Student: What stands out at this site on the target, the Lrp/AsnC family leucine-responsive transcriptional regulator from Motilibacter peucedani?

Tutor: A loop tyrosine, whose ring lies against two helices of an 83-residue minibinder. Every structure and binding effect we discuss is computed, not measured.

Student: The target reads: MTCTVPVVPTNPRLTLDRTDGLIVECLQRDARMSIADLARTVSLSSSATAERLRRLLEAGVITGYSAVLSPESLGYQITAFVRVAYPSGTYKPFHDLLDSTPEIVEAHHVTGNECFIVKTLARSMKDLERITGRLATLGSITTHVVYSSPLPRRNLAPAAE

The starting binder, our first reference, reads: GDEERKRAFKNLMKLFNAFLDYAEENKNSKKRRELYEKAKKKMEEVQREMLEEDFPEFIDDEEFQKLAEFFNEMMDEFFRESQ

The predicted pose of the binder on its target:
């Protein structure tokens, strides 16, 4: 019995238990929660809670902490999704555009017809035309202006088995 | 619910009006002028119906979707004619 690395479970997916799930749920609701309050909530000692938190950070389960902001409070009155039918070739022009256009807050390369989907904010219709006009230099675009957001964002839970 | 639907309609009208305000100042081609007048007529029609009825509570989902699609088409065509 010499060459044993008994590490099963073969979890490519997770080593998260129920307590880890509660920790990440709590921190997604309030990232400023103290270790003492978190420990109380998950029914662990402060030291055990801190160790679990350290492990979640080190493993990359928790990738960081951020403030969540209101776009309207920052002067953005319009949210739009723009599909860009990008011709084959180098993607450097698209990346350069992303780097120079801070109003674009998400960009995704998606399957089907060499397509990017971009989420952008805009201060006005004039601003929207400017931003979409820049994207249009890269390919054919289709713009979808958001007029309702029934689910703007949801906190994540571990996937169920 | 019903409040979310009223909010969605209010937001659509706000966006449509913002587009009309922009288009009025930027209708610098024959095609842009035609698009502006077409969109303006549609908005006037919607506003007249709102005065005669409690429009948000009586517009069905199909008509609401058609209005949103109309706005999007006018905006897209208007923006494409800028160049």
């Amino acid at each position: 019995m010499t060459c044993t690395v008994p590490v099963v479970p073969t979890n490519p997916r997770l080593t998260l238990d129920r307590t880890d799930g509660l920790i990440v749920e709590c921190l997604q609701r309030d990232a400023r929660m103290s270790i003492a309050d978190l420990a109380r909530t998950v029914s662990l000692s402060s030291s055990a809670t801190a160790e679990r938190l350290r492990r979640l950070l080190e493993a990359g389960v928790i990738t960081g902490y951020s403030a969540v902001l209101s776009p309207e409070s920052l002067g953005y009155q319009i949210t739009a999704f723009v599909r860009v039918a990008y011709p084959s070739g180098t993607y450097k022009p698209f990346h350069d555009l992303l780097d120079s256009t801070p109003e674009i807050v998400e960009a995704h390369h998606v399957t089907g017809n060499e397509c990017f989907i971009v989420k952008t904010l805009a201060r006005s219709m004039k601003d929207l035309e400017r931003i979409t006009g820049r994207l249009a230099t890269l390919g054919s675009i289709t713009t979808h202006v958001v007029y309702s957001s029934p689910l703007p964002r949801r906190n994540l839970a571990p996937a169920a088995e | 619910g019903d409040e979310e639907r009223k909010r969605a309609f209010k937001n659509l009208m706000k966006l449509f009006n913002a587009f009309l305000d922009y288009a009025e100042e930027n209708k610098n081609s024959k095609k842009r002028r035609e698009l502006y007048e077409k969109a303006k007529k549609k908005m006037e029609e919607v506003q007249r119906e709102m005065l005669e009825e409690d429009f948000p509570e009586f517009i069905d989902d199909e008509e609401f979707q058609k209005l949103a699609e109309f706005f999007n088409e006018m905006m897209d065509e208007f923006f494409r004619e800028s160049q």

What does the binder touch?

Tutor: That tyrosine, Tyr147, a strand running through Thr143, His144 and Val145, and a helix bearing Met125, Lys126, Leu128 and Glu129.

Student: In the binder, Leu12 packs against target Tyr147, Asn72 hydrogen-bonds to the Thr143 backbone, and Asp76 grazes Thr143. Does Leu12Lys/Asn72His/Asp76Phe reduce affinity?

Tutor: Yes, predicted affinity falls sharply, and no reliable pose emerges. A charge beside the tyrosine ring and extra bulk along the strand are both plausible causes.

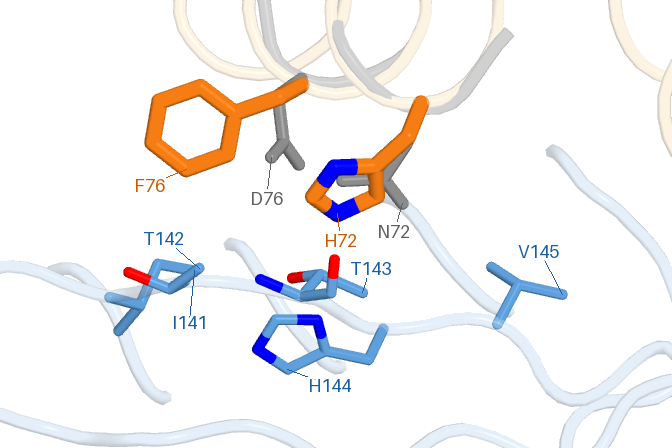
Asn72His and Asp76Phe overlaid on the reference pose near target Ile141 to Val145, with old side chains gray, new ones orange and target residues blue. Each close-up shows one of several predicted models, with close polar atoms joined by dashes; only those that persist from model to model count as bonds in the text.

Student: Binder Arg32 forms a salt bridge with Glu129, Ala68 touches Tyr147, and Phe79 rests on Leu128 and Glu129. Does Arg32Met/Ala68Ser/Phe79His hold on as well?

Tutor: No, it is predicted to hold far less well, with no dependable placement. Methionine cannot make the salt bridge, and two nonpolar contacts turn polar, so any of the three could contribute.

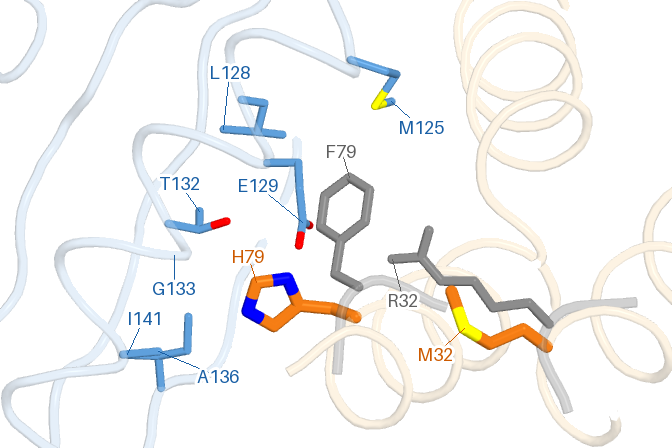
Phe79His and Arg32Met near target Met125, Leu128, Glu129 and Thr132.

Student: Binder Glu4 brushes Pro150, and Phe19 packs against Met125. Is Glu4Ala/Phe19Trp/Phe79Leu better, worse or the same?

Tutor: About the same in the model, so the reference stays. Ala4 makes no lasting contact, Trp19 still covers Met125, and Leu79 meets Glu129 and Thr143. Binder Asp76 gains strand contacts while Phe71 and Met75 leave Met125, so gains and losses may cancel.

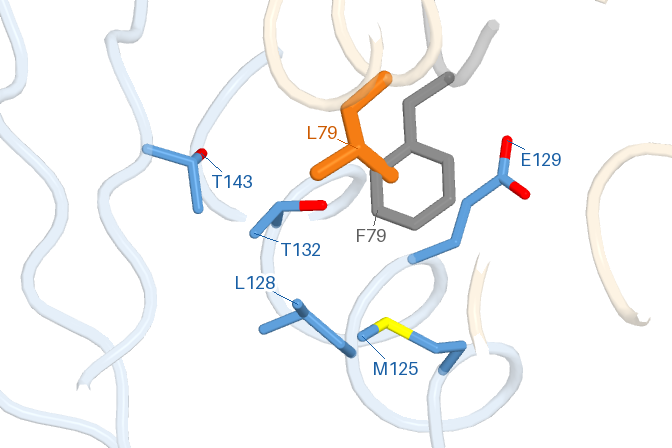
Phe79Leu near target Leu128, Glu129 and Thr143.

Student: Judge Asn72Thr/Phe79Tyr, at the residues touching the Thr143 backbone and the Leu128 and Glu129 pair. Does binding drop?

Tutor: Yes, computed binding drops. Thr72 keeps the backbone bond, and Tyr79 adds one to the Met125 backbone, as does Asp76 to Thr143. But binder Phe71 and Met75 again leave Met125, and the extra hydrogen bonds apparently do not compensate.

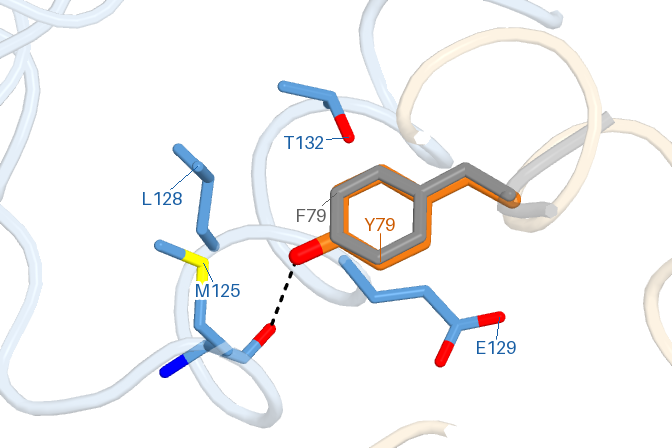
Phe79Tyr beside target Met125, Leu128 and Glu129.

Student: Binder Met75 nestles among Met125, Thr143 and Val145. Would Glu4His/Met75Trp/Phe79Lys strengthen the grip?

Tutor: No, the predicted grip weakens greatly, and the pose is uncertain. Tryptophan may be too large for that space, and lysine puts a charge beside nonpolar Leu128.

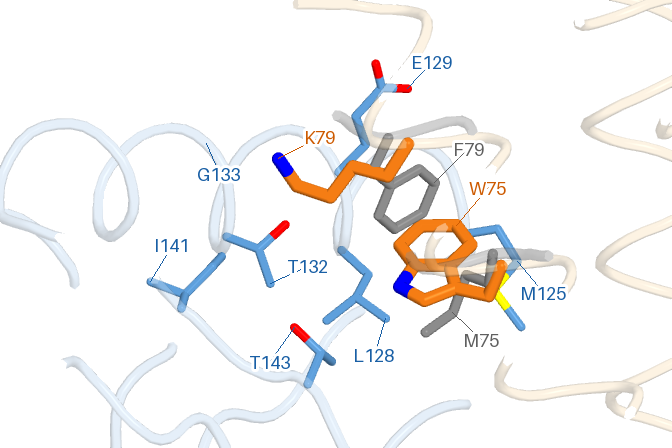
Met75Trp and Phe79Lys near target Met125, Leu128, Glu129 and Thr143.

Student: Binder Ala18 skims Met125, and Phe64 contacts Tyr147. Tyr22 lies across Met125, Lys126 and Glu129, hydrogen-bonding to the last. Does Ala18His/Tyr22Asp/Phe64Trp reduce affinity?

Tutor: Yes, computed affinity decreases steeply. His18 only grazes Gln77 and Met125, and Trp64 keeps the Tyr147 contact. Asp22 loses the hydrogen bond and sets a negative charge near Glu129, making repulsion the likeliest explanation.

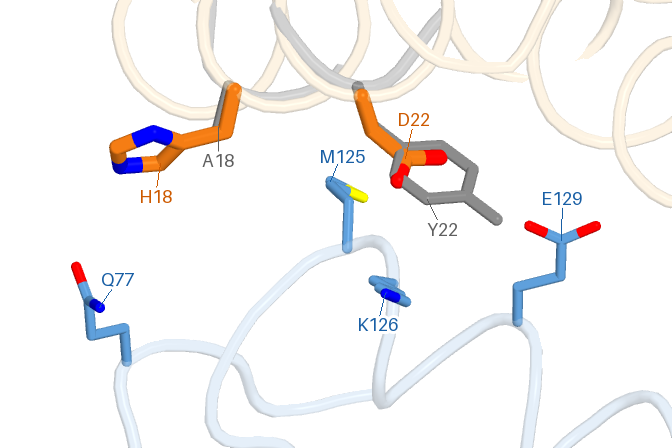
Tyr22Asp and Ala18His near target Gln77, Met125, Lys126 and Glu129.

Student: Binder Leu15 touches Met125, Val145 and Tyr147, while Arg32 pairs with Glu129. Does Leu15Tyr/Arg32Trp hold on as well?

Tutor: No, its expected hold is much poorer, and the model cannot place it convincingly. A ring may crowd the space leucine fills, and tryptophan offers Glu129 no positive charge.

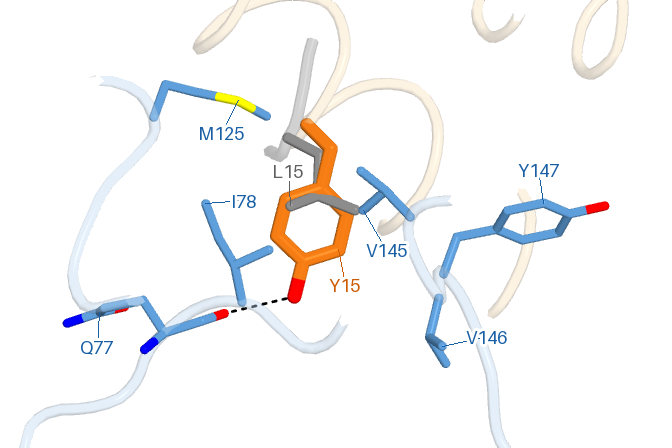
Leu15Tyr among target Met125, Val145 and Tyr147.

Student: Binder Phe71 leans on Met125. Is Arg32Lys/Phe71Asp, which also alters Glu129's partner, better, worse or the same?

Tutor: Worse, by prediction. Neither new residue keeps steady contact, and binder Met75 leaves Thr143, although Asn72 and Asp76 gain backbone bonds. Lysine retains the charge but may lack arginine's reach, while aspartate is a poor partner for methionine.

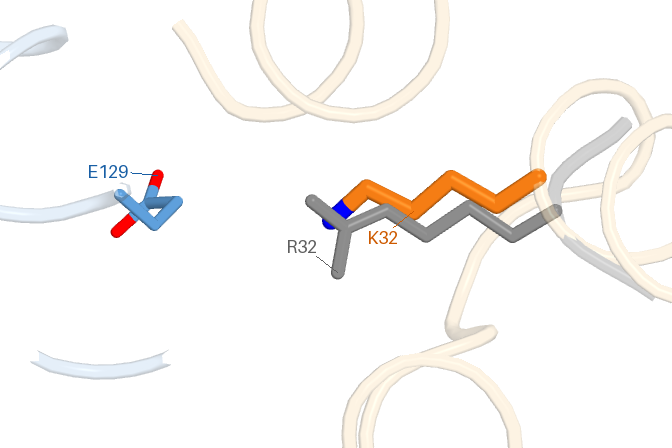
Arg32Lys and target Glu129.

Student: Binder Asn11 packs against Tyr147 and bonds to its backbone. Judge Asn11Tyr/Tyr22Gln/Phe79Pro, which also replaces both rings around Glu129. Does binding drop?

Tutor: Yes, predicted binding drops heavily, leaving no trustworthy pose. Both ends of the interface change, and proline may also distort the binder's third helix.

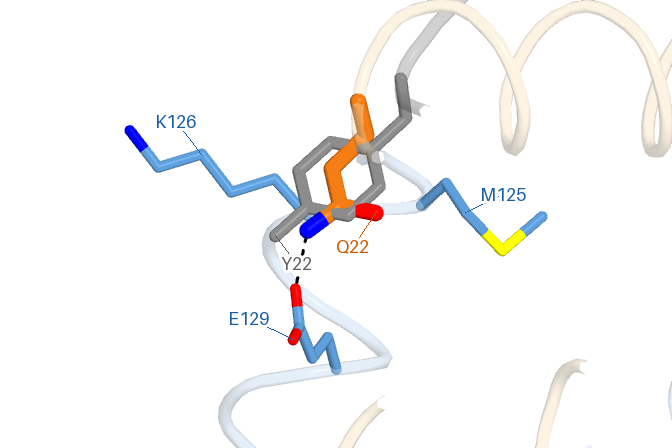
Tyr22Gln near target Met125, Lys126 and Glu129.

Student: Would Leu12Gly/Arg32Lys, at contacts with Tyr147 and Glu129, strengthen the grip?

Tutor: No, the modelled grip weakens. Gly12 hardly reaches Tyr147, and Lys32 again misses Glu129. Binder Glu4 gains Pro150, but Asn11 and Phe71 lose packing. Glycine probably leaves the tyrosine underpacked and may loosen the helix.

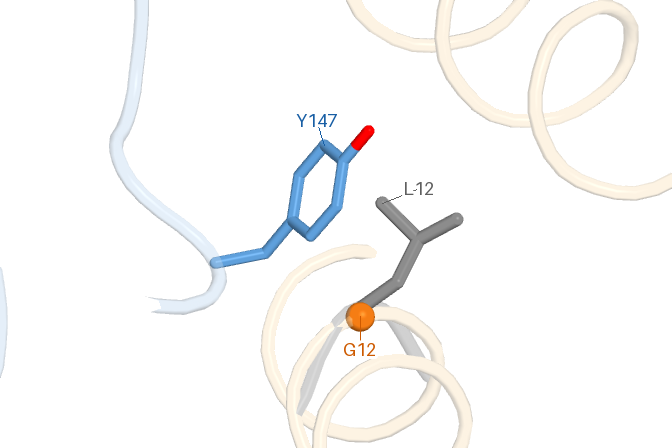
Leu12Gly beside target Tyr147.

Student: Binder Arg32, Phe64 and Asn72 meet Glu129, Tyr147 and Thr143 respectively. Does Arg32Gln/Phe64Tyr/Asn72Gln reduce affinity?

Tutor: Yes, predicted affinity decreases. Tyr64 stays on Tyr147, and Gln72 bonds to both the Thr143 backbone and His144. However, Gln32 loses Glu129, binder Tyr22 loses its hydrogen bond there, and Phe71 leaves Met125. Those losses may outweigh the gain.

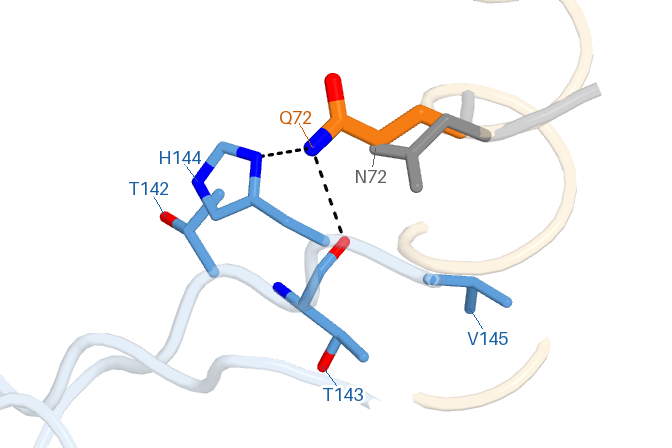
Asn72Gln along target Thr142 to Val145.

Student: Binder Phe71 and Met75 both cover Met125, and Asp76 sits just off Thr143. Does Phe71Leu/Met75Gln/Asp76Glu hold on as well?

Tutor: No, it is computed to hold less well. Glu76 bonds to the Thr143 backbone, but binder Asn72 stops doing so. Leu71 loses contact and Gln75 merely brushes Thr143 and Val145, suggesting that a polar amide fills this largely nonpolar space poorly.

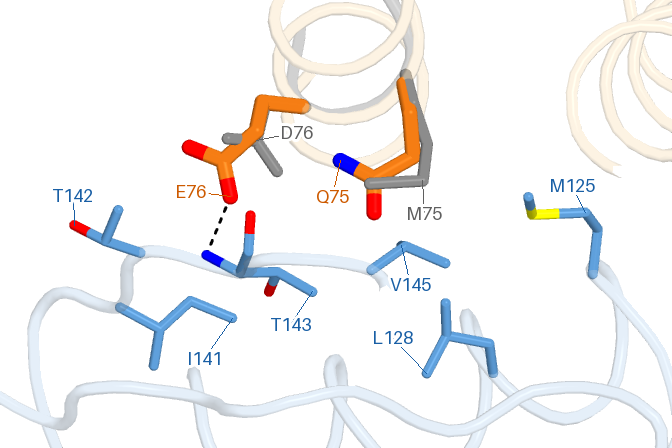
Met75Gln and Asp76Glu near target Met125, Thr143 and Val145.

Student: Binder Asp2 has no lasting target contact, and Asp76 only grazes Thr143. Is Asp2Arg/Asp76Asn better, worse or the same?

Tutor: Better in the prediction, so it becomes the reference. Asn76 packs against Thr143 and takes over the backbone bond from Asn72. A neutral amide can both donate and accept hydrogen bonds, which may suit the strand. Arg2 makes no steady contact, though an indirect contribution remains possible.

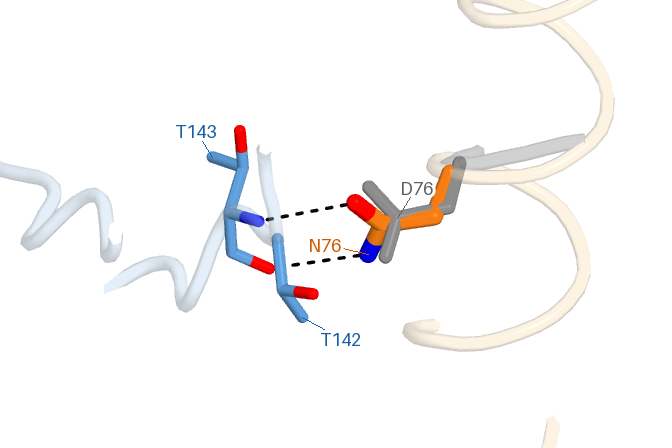
Asp76Asn beside target Thr142 and Thr143.

Student: Judge Tyr22Lys/Met75Tyr, replacing the ring over Lys126 and Glu129 and the side chain between Met125 and the strand. Does binding drop?

Tutor: Yes, expected binding drops severely, without a credible pose. Lysine could be repelled by target Lys126, and tyrosine, like tryptophan, may overfill position 75.

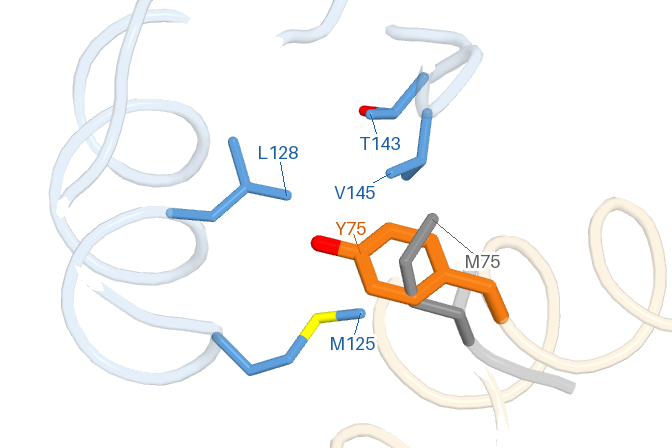
Met75Tyr among target Met125, Leu128, Thr143 and Val145.

Student: Binder Phe64 contacts Tyr147, Asn72 now only skims the strand, and Met75 touches Met125, Thr143 and Val145. Would Phe64Leu/Asn72Gln/Met75Leu strengthen the grip?

Tutor: Yes, predicted binding strengthens, and this becomes the reference. Leu64 keeps Tyr147, and Leu75 keeps Met125 and Thr143. The longer Gln72 bonds to the Thr143 backbone and to His144, also packing against the histidine. It made those bonds in an earlier, poorer variant, so they may pay off only with the Glu129 contacts intact. No substitution earns sole credit.

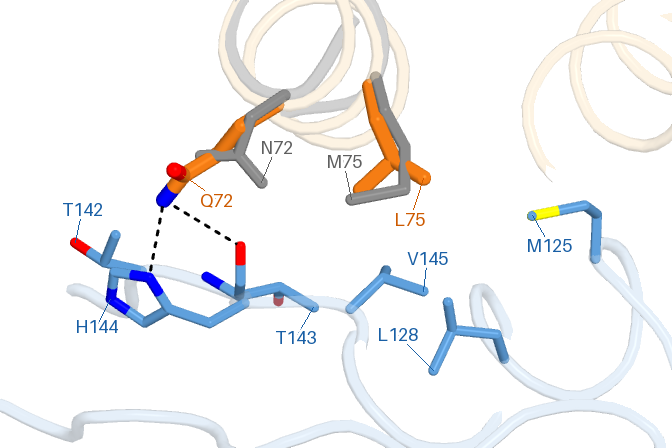
Met75Leu and Asn72Gln near target Met125, Thr143 and His144.

Student: Binder Lys10 has no regular target contact, and Ala18 only just reaches Met125. Does Lys10Arg/Ala18Met reduce affinity?

Tutor: No, computed affinity seems steady, and the reference stays. Arg10 remains uninvolved, while Met18 packs against Gln77, Ile78 and Met125, and binder Gln83 reaches Ala136. The contacts do not explain why this brings no gain.

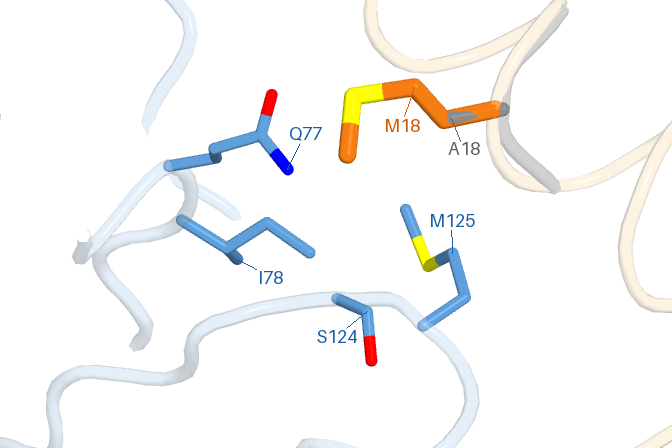
Ala18Met near target Gln77, Ile78 and Met125.

Student: Binder Ala8 touches Tyr147, Tyr22 bonds to Glu129, and Asn76 bonds to Thr143. Does Ala8His/Tyr22Leu/Asn76Gln hold on as well?

Tutor: No, its predicted hold is far weaker. His8 meets Tyr147 and Ser148, and Gln76 keeps the backbone bond. Leu22 retains the packing but cannot hydrogen-bond to Glu129. Binder Leu64 also leaves Tyr147 and Gln72 leaves His144, so both the missing hydroxyl and a shifted fit may matter.

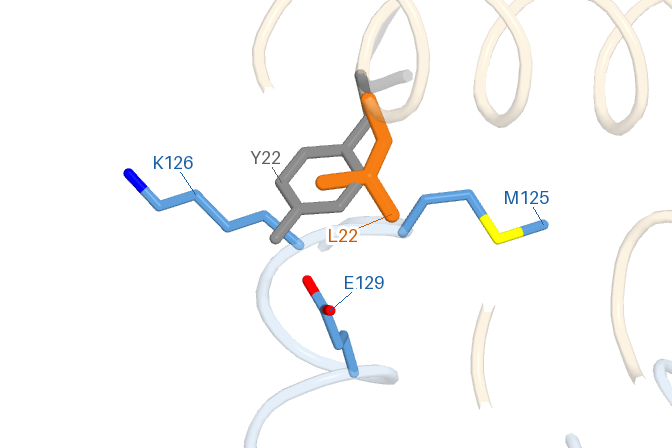
Tyr22Leu against target Met125, Lys126 and Glu129.

Student: Which design comes out best?

Tutor: The one carrying Asp2Arg/Phe64Leu/Asn72Gln/Met75Leu/Asp76Asn, predicted to bind better than the start, with a confidently modelled interface.

Its sequence is: GREERKRAFKNLMKLFNAFLDYAEENKNSKKRRELYEKAKKKMEEVQREMLEEDFPEFIDDEELQKLAEFFQEMLNEFFRESQ

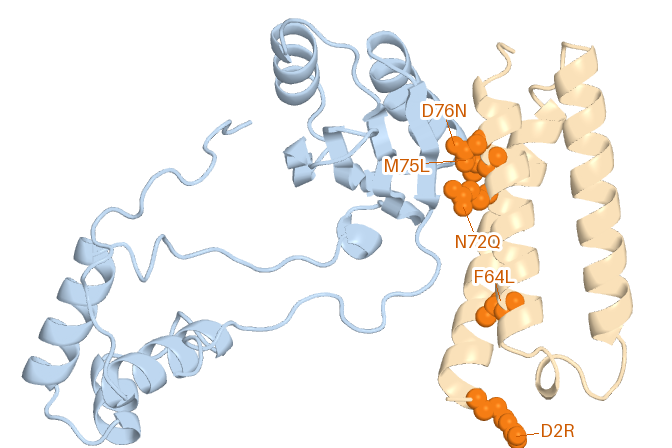
The final complex, with the target pale blue, the binder pale orange and side chains differing from the start as orange spheres.

Student: What does this target want from a binder?

Tutor: The predictions favor surrounding target Tyr147 with small or aliphatic side chains, namely binder Ala8, Leu12, Leu15, Leu64 and Ala68, while Asn11 bonds to its backbone. The target helix suits nonpolar cover from binder Phe19, Leu75 and Phe79, with Tyr22 and Arg32 engaging Glu129. Along target Thr143 and His144, they favor neutral amides, binder Gln72 and Asn76.

They disfavor replacing binder Tyr22 or Arg32, large rings at 15 or 75, glycine at 12, and charges at the nonpolar contacts. Since every variant combines substitutions, these individual preferences remain inferences.